Side-chain swaps in a nanobody against a DUF1653 protein

The target was a DUF1653 domain-containing protein from Coriobacteriia, or possibly one domain of it. Its site combined several loops with neighbouring strands.

Target sequence: METMERDVKGKKVRYIGDYYKVTFEKGKTYDLLGIEPAPWGEGYRVYSPNVEDDGVFPFSEFEIVEQPSG

The binder was a nanobody of 124 residues, numbered here sequentially, like the target, rather than by an antibody scheme.

Starting binder: EVQLVESGGGLVRAGGSLRLSCAASLRLDEFRHRTVGWFRQDPGKEREFVAAIYIRTGATSYPDSVKGRFTISKDNARNAVYLQMNNLKPEDTAVYYCAVADPFTRSSKWYHYWGQGTQVTVSS

Structure prediction before any mutation:
Amino acid sequence: METMERDVKGKKVRYIGDYYKVTFEKGKTYDLLGIEPAPWGEGYRVYSPNVEDDGVFPFSEFEIVEQPSG
Amino acid sequence: EVQLVESGGGLVRAGGSLRLSCAASLRLDEFRHRTVGWFRQDPGKEREFVAAIYIRTGATSYPDSVKGRFTISKDNARNAVYLQMNNLKPEDTAVYYCAVADPFTRSSKWYHYWGQGTQVTVSS
């Protein structure tokens, strides 16, 4: 069972990093689909409208955006 | 902006070996959170995933069609990624491309920067 799956429902992340500026725009929010194992440890599974797909990315490139209600 | 240049393609007999190189315009440390991959393509066909390496950790991925025969590696000192191809078969004939993706992935749609390609021809 994936860690923190219940904690990610309805949540979004804001892109704050510099490595993935082709995939994400700094300051914009994106759908957080889960937290998963990755080659470096764990990462966020994040949907990219530009690619029309999701991928796993380092925690350090995003910040969680708390939503007041779902 | 990343520029990639493949080299090392050529004509080789079936059963032979070939080593492709992918030289990057930035140091590999600049890609540490990114993936370098190799894809191949015959005219009129879709690109086929061949190998990927996550630069920071060296983790690799291969499809069954090349597993055990092909090895992707990186060399930080030479600023290059390599594809060692052993026990080559006529069906390995293709143009080979190196490319860079943001996540660790086999999916070509995530690869934003591509080299020009290098031809590999395997004669029977």

Every structure and binding outcome that follows was computed, and none was measured.

At the start, the binder's CDR1 loop met target Tyr19 and Tyr20, and CDR2 lay against target Pro39 and Trp40. CDR3 reached most widely, covering target Tyr20, Val22, Thr23, Pro39 and much of the stretch from Val51 to Phe57. All swaps were in the binder, and each variant was built on and compared with the incumbent, the best design up to that point.

1. We began with R34W and F104I. Arg34 in CDR1 had hydrogen-bonded to the backbone of target Tyr19, and Phe104 in CDR3 had rested on target Pro39. Once these swaps were introduced, the nanobody became a far weaker predicted binder, with no reliable pose. Either losing a flexible hydrogen-bond donor or taking a flat ring away from the proline could have been responsible.

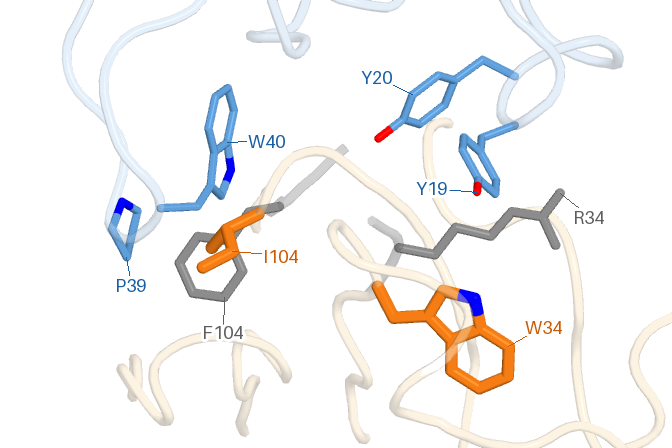
R34W and F104I near target Tyr19, Tyr20, Pro39 and Trp40, with old side chains gray, new ones orange and target residues blue. Only one of the repeated predictions is pictured each time, with dashes for its possible hydrogen bonds; a bond that most other predictions lack is treated as absent in the text.

2. Next came H112Y in CDR3, where His112 had touched target Val22 and hydrogen-bonded to target Thr23. The binder bearing it underperformed the incumbent by a wide predicted margin and could not be placed with confidence. Tyrosine is longer and lacks histidine's ring nitrogens, so it may have cost a bond that this design relied on.

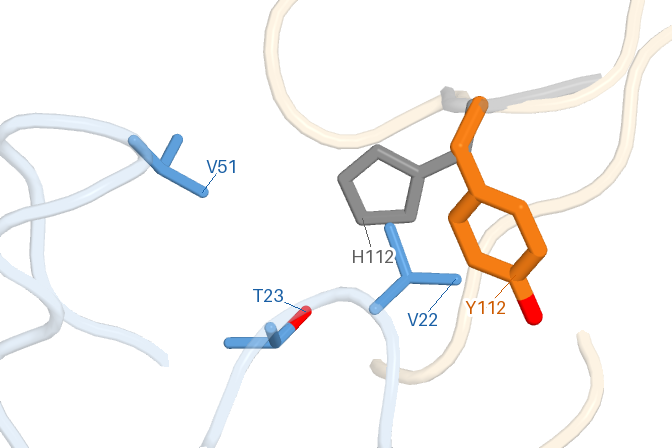
H112Y, laid onto the earlier design's pose, beside target Val22, Thr23 and Val51.

3. This variant paired H112Y with A59S in CDR2. Ala59 had leaned on target Pro39, while His112 had met target Val22 and Thr23. The computed verdict was a badly impaired binder, again with an uncertain pose. The serine had not rescued the tyrosine.

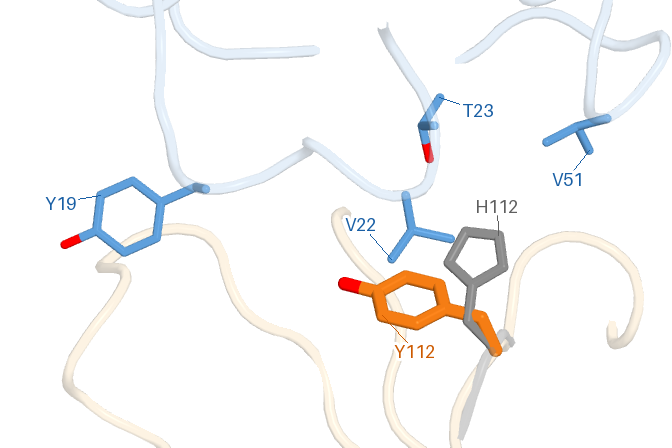
H112Y, superimposed on the earlier design's pose, with target Tyr19, Val22, Thr23 and Val51.

4. T57F and A59S both fell in CDR2, where Thr57 had lain against target Trp40 and Ala59 against target Pro39. The variant's predicted binding fell far short of the incumbent's, and no dependable arrangement emerged. Adding bulk and a hydroxyl so close together may have unsettled the loop.

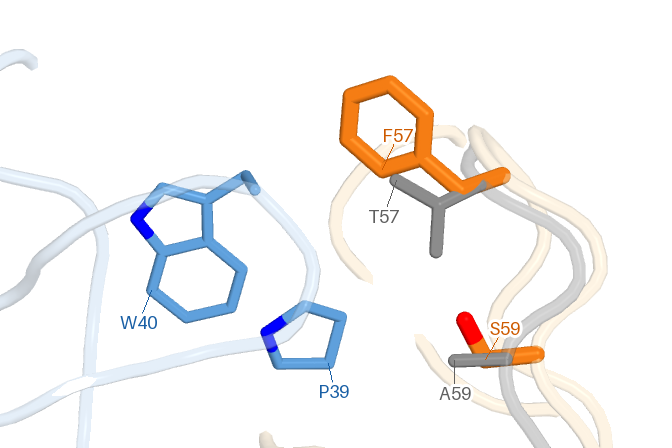
T57F and A59S next to target Pro39 and Trp40.

5. R32K came with D102P. Arg32 in CDR1 had both packed against and hydrogen-bonded to target Tyr19, and Asp102 in CDR3 had touched target Tyr20 and bonded to target Thr23. With both swaps made, the binder was expected to grip much more loosely than the incumbent, and its position was unresolved. Proline removes the carboxylate and constrains the backbone, which made it a plausible cause, although the lysine could not be excluded.

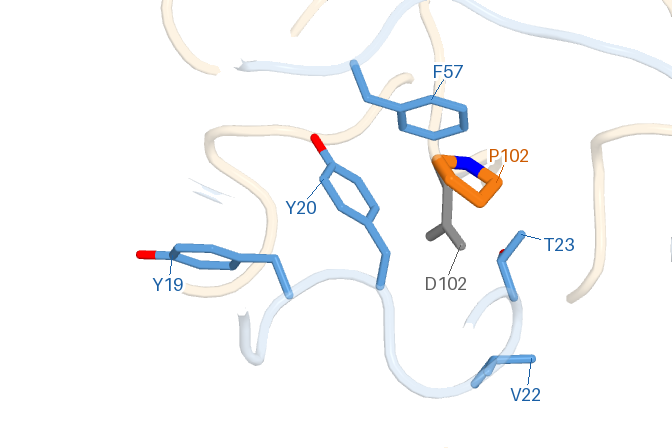
D102P among target Tyr19, Tyr20, Val22, Thr23 and Phe57.

6. A59S was then tested alone, replacing the methyl group that had sat on target Pro39. This variant was a worse predicted binder than the incumbent. Ser59 only grazed the proline, which suggested that, in this design, the more polar side chain settled less well on the nonpolar ring.

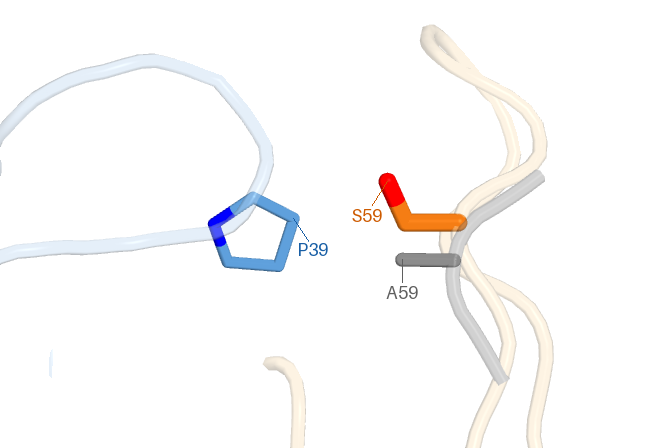
A59S beside target Pro39.

7. R106T changed a CDR3 arginine that had made no consistent contact with the target. Once it was introduced, predicted binding became far weaker, and there was no trustworthy pose. The contacts did not explain this, though Arg106 may have helped to shape the loop.

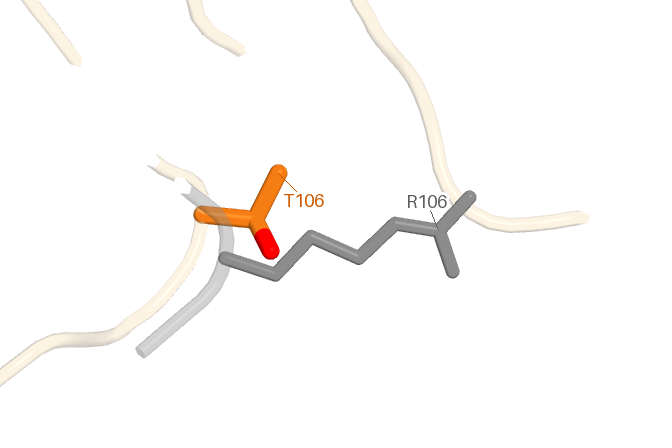
R106T, with no target residue close enough to be drawn.

8. Back in CDR2 came R56M and T57N. Arg56 had just brushed target Trp40, and Thr57 had packed against it. The binder bearing this pair greatly underperformed the incumbent in the prediction and found no clear placement. Asparagine lacks threonine's methyl group and may have suited the indole ring poorly, but the lost arginine could also have mattered.

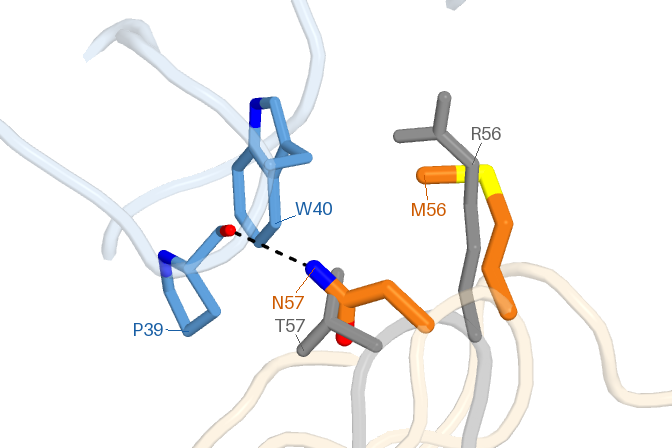
R56M and T57N near target Pro39 and Trp40.

9. Y54N was combined with P103I. Tyr54 in CDR2 had covered target Pro39 and Trp40, and Pro103 in CDR3 had met target Phe57. The modelled verdict was a severely impaired binder whose pose remained in doubt. Proline and aromatic rings stack well together, and each swap removed one partner from such a pairing, so either might account for the loss.

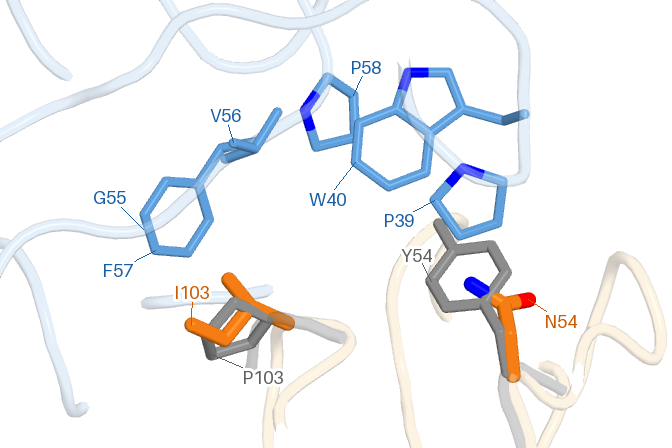
Y54N and P103I, laid onto the earlier design's pose, with target Pro39, Trp40 and Gly55 through Pro58.

10. T57F and H112Y were now tried together, replacing the threonine on target Trp40 and the histidine at target Val22 and Thr23. The variant's predicted binding paralleled the incumbent's, so neither swap was kept. Phe57 of the binder packed on Trp40, and Tyr112 retained Val22 without the bond to Thr23. In CDR1, Glu30, Arg32 and His33 gained backbone hydrogen bonds to target Tyr19, while Arg32 gave up its earlier bond and packing there. Binder Trp110 also left target Gly55. The gains may have offset the losses, and evidently the effect of Tyr112 depended on its company.

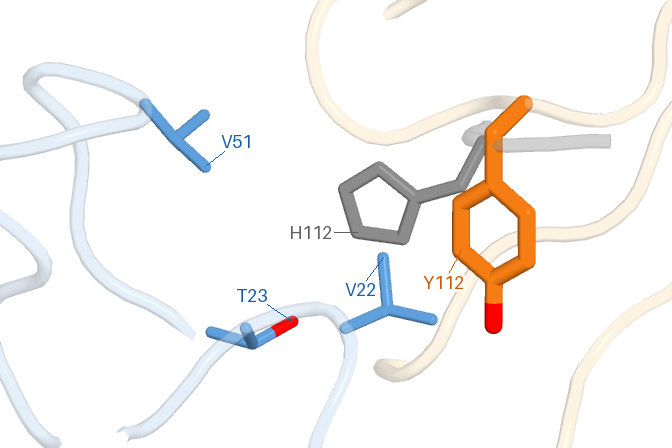
H112Y alongside target Val22, Thr23 and Val51.

11. D102S and P103G altered adjacent CDR3 residues, the aspartate that had engaged target Tyr20 and Thr23 and the proline on target Phe57. With these made, the binder was predicted to hold on far more loosely than the incumbent, without a credible pose. A shorter, uncharged side chain next to a flexible glycine could have cost the loop both contacts and rigidity.

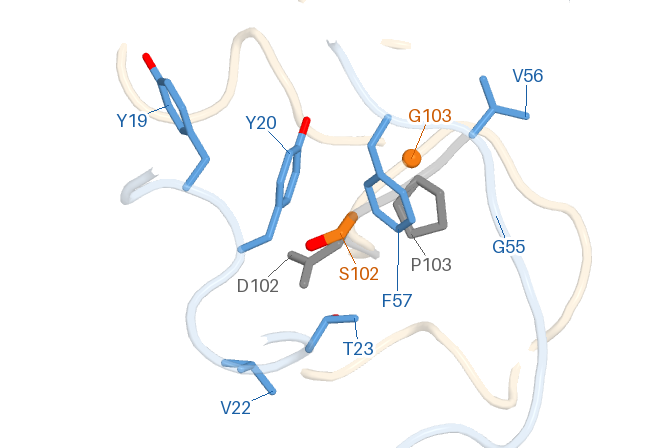
D102S and P103G, placed on the earlier design's pose, near target Tyr20, Thr23 and Phe57.

12. R34K was paired with A101S. Arg34 had bonded to the backbone of target Tyr19, whereas Ala101 in CDR3 had no lasting target contact. The variant was a better predicted binder than the incumbent and took its place, carrying both swaps forward. Lys34 kept the backbone bond and also packed on Tyr19, while Ser101 stayed off the target. Binder Asp102 gained a bond to the backbone of target Thr23, binder Tyr113 reached target Val22, and Trp110 lost target Gly55. Lysine may have fitted the ring better, or serine may have adjusted CDR3, but neither was tested alone.

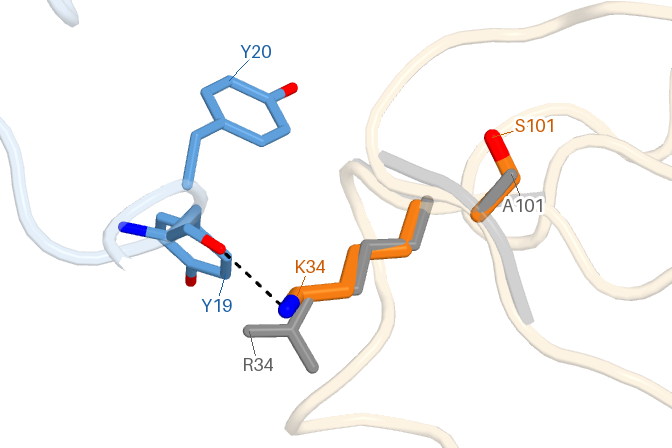
R34K and A101S with target Tyr19 and Tyr20.

13. A59S and H112Y returned on this new background. Ala59 had still touched target Pro39, and His112 had packed on target Val22, now without a bond to Thr23. Once the pair was introduced, the nanobody became a tighter predicted binder, and this variant became the incumbent. Ser59 and Tyr112 kept those same partners, while binder Tyr113 eased away from Val22. The same pair had fared badly in variant 3. Perhaps the histidine was dispensable now that Asp102 held Thr23 more fully, though the contacts did not explain the gain itself.

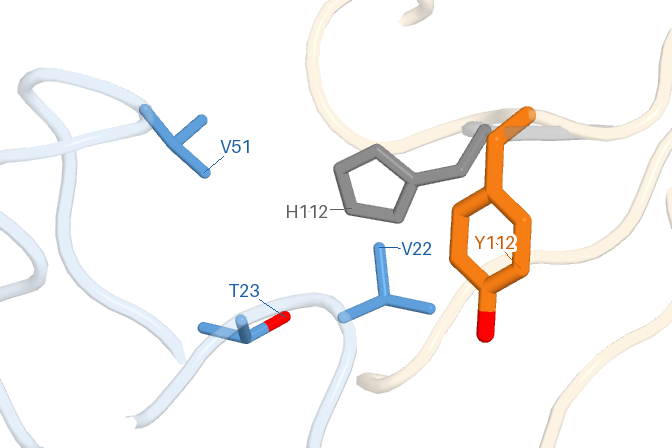
H112Y with target Val22, Thr23 and Val51.

14. D102L and K109G removed two charges from CDR3. Asp102 had touched target Tyr20 and bonded to both the side chain and backbone of target Thr23. Lys109 had lain along target Val51 and Asp53 and bonded to the backbone of target Glu52. The binder bearing these swaps was computed to underperform the incumbent heavily, with no convincing pose. Neither new residue has a side chain that can hydrogen-bond, so two polar anchors were probably lost at once.

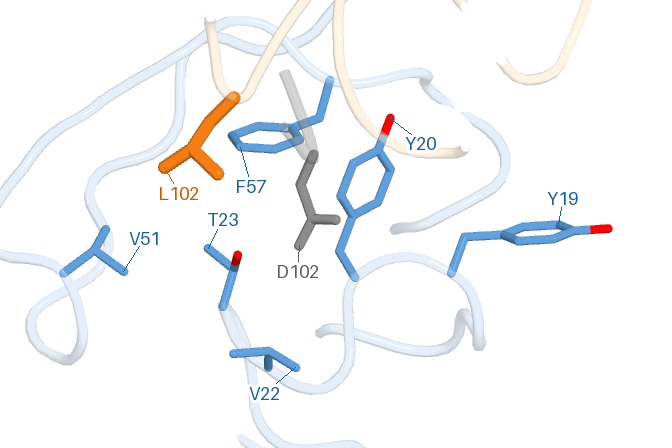
D102L amid target Tyr19, Tyr20, Val22, Thr23, Val51 and Phe57.

15. D29V replaced a CDR1 aspartate that had no regular partner on the target. The predicted verdict was an equivalent binder, and the incumbent stayed. Val29 skimmed target Tyr19, and binder His33 gained packing on target Tyr20. This position was probably too peripheral for a small hydrophobic group to matter much.

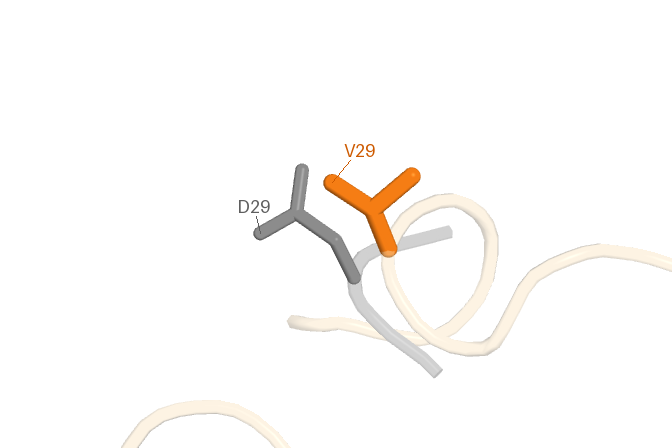
D29V, with no target residue near enough to appear.

16. S59G and Y113F each trimmed a side chain. Ser59 had rested on target Pro39, and Tyr113 in CDR3 had been in marginal contact with target Val22. The variant's modelled binding lagged far behind the incumbent's. Neither new residue kept a steady hold on the target, although binder Asp102 gained contact with target Phe57 and binder Pro103 with target Gly55. Glycine may have left Pro39 uncovered, but the missing tyrosine hydroxyl could have contributed.

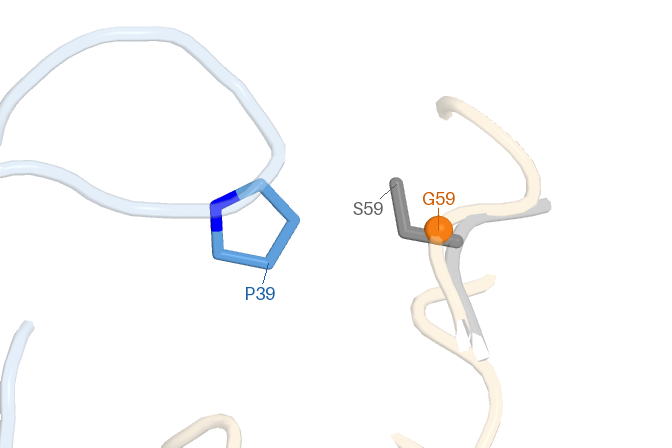
S59G beside target Pro39.

17. D102S was tested alone, changing the aspartate that had packed on target Tyr20 and made both bonds to target Thr23. With this swap made, the binder was expected to grip far more loosely than the incumbent, and no firm pose was found. Here the loss could be assigned to one position. Serine's single hydroxyl presumably could not match the reach, charge and two accepting oxygens of the carboxylate.

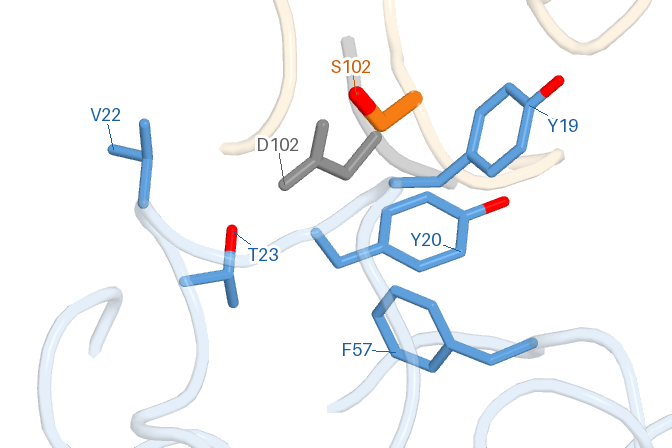
D102S surrounded by target Tyr19, Tyr20, Val22, Thr23 and Phe57.

18. D102Y came with Y112R. Asp102 had engaged target Tyr20 and Thr23, and Tyr112 had covered target Val22. This variant was a much worse predicted binder than the incumbent and could not be positioned reliably. Losing the carboxylate may have been enough, as in the other swaps at 102, though a positive charge beside the valine might have added to the cost.

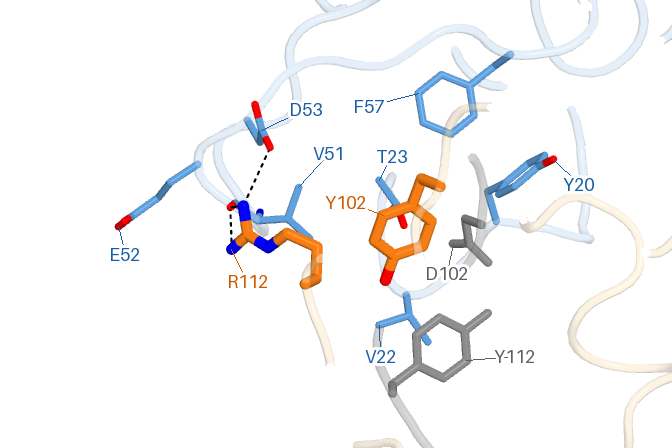
D102Y and Y112R near target Tyr20, Val22, Thr23 and Val51 through Asp53.

19. R32S shortened a CDR1 arginine that by now had only packed on target Tyr19. Once it was introduced, the nanobody became a tighter predicted binder, and the variant replaced the incumbent. Ser32 made no stable target contact, but neighbouring His33 gained a hydrogen bond to Tyr19. Removing the long side chain may have let the histidine settle more favorably against the tyrosine.

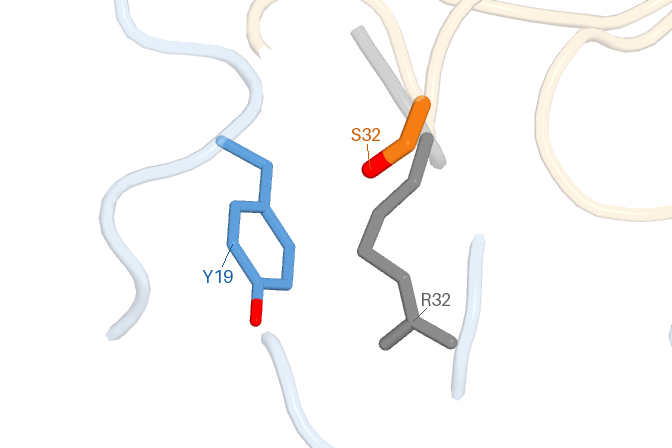
R32S near target Tyr19.

That last variant was the best overall. It carried R32S, R34K, A59S, A101S and H112Y, was predicted to bind far better than the starting design, and had a confidently modelled interface.

Final binder: EVQLVESGGGLVRAGGSLRLSCAASLRLDEFSHKTVGWFRQDPGKEREFVAAIYIRTGSTSYPDSVKGRFTISKDNARNAVYLQMNNLKPEDTAVYYCAVSDPFTRSSKWYYYWGQGTQVTVSS

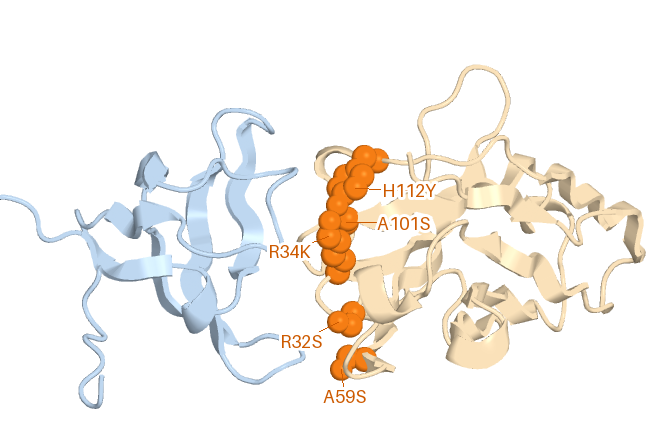
The whole final complex, with the target pale blue, the binder pale orange and side chains that differ from the start as orange spheres.

So what did this target want? Most clearly, the predictions favored aspartate at binder position 102, packed on target Tyr20 and bonded twice to target Thr23. Every variant that replaced it fared far worse, including one with no other swap. Elsewhere in CDR3, Trp110 spread across target Thr23, Ser48, Val51, Asp53, Asp54 and Phe57 and bonded to Asp53, although it was never varied. Beside it, Lys109 suited the acidic stretch at target Glu52 and Asp53.

The favored designs also set rings against nonpolar surfaces: Tyr54 on target Pro39 and Trp40, Phe104 on target Pro39, Pro103 on target Phe57, and Tyr112 on target Val22. The evidence for the first three, as for Lys109, came from contacts and paired swaps. At target Tyr19 and Tyr20, the predictions favored His33 for packing and hydrogen bonding, with a small serine next door at 32. Lys34 and Ser101 helped as a pair, though neither was a steady contact in the final complex.

The predictions argued against removing the carboxylate at 102, giving up those rings, or putting glycine at 59 together with phenylalanine at 113. They also favored keeping Arg106, despite its lack of steady contacts. Serine at 59 and tyrosine at 112 were each disfavored on the starting design, and were favored only together, with Lys34 and Ser101 already in place.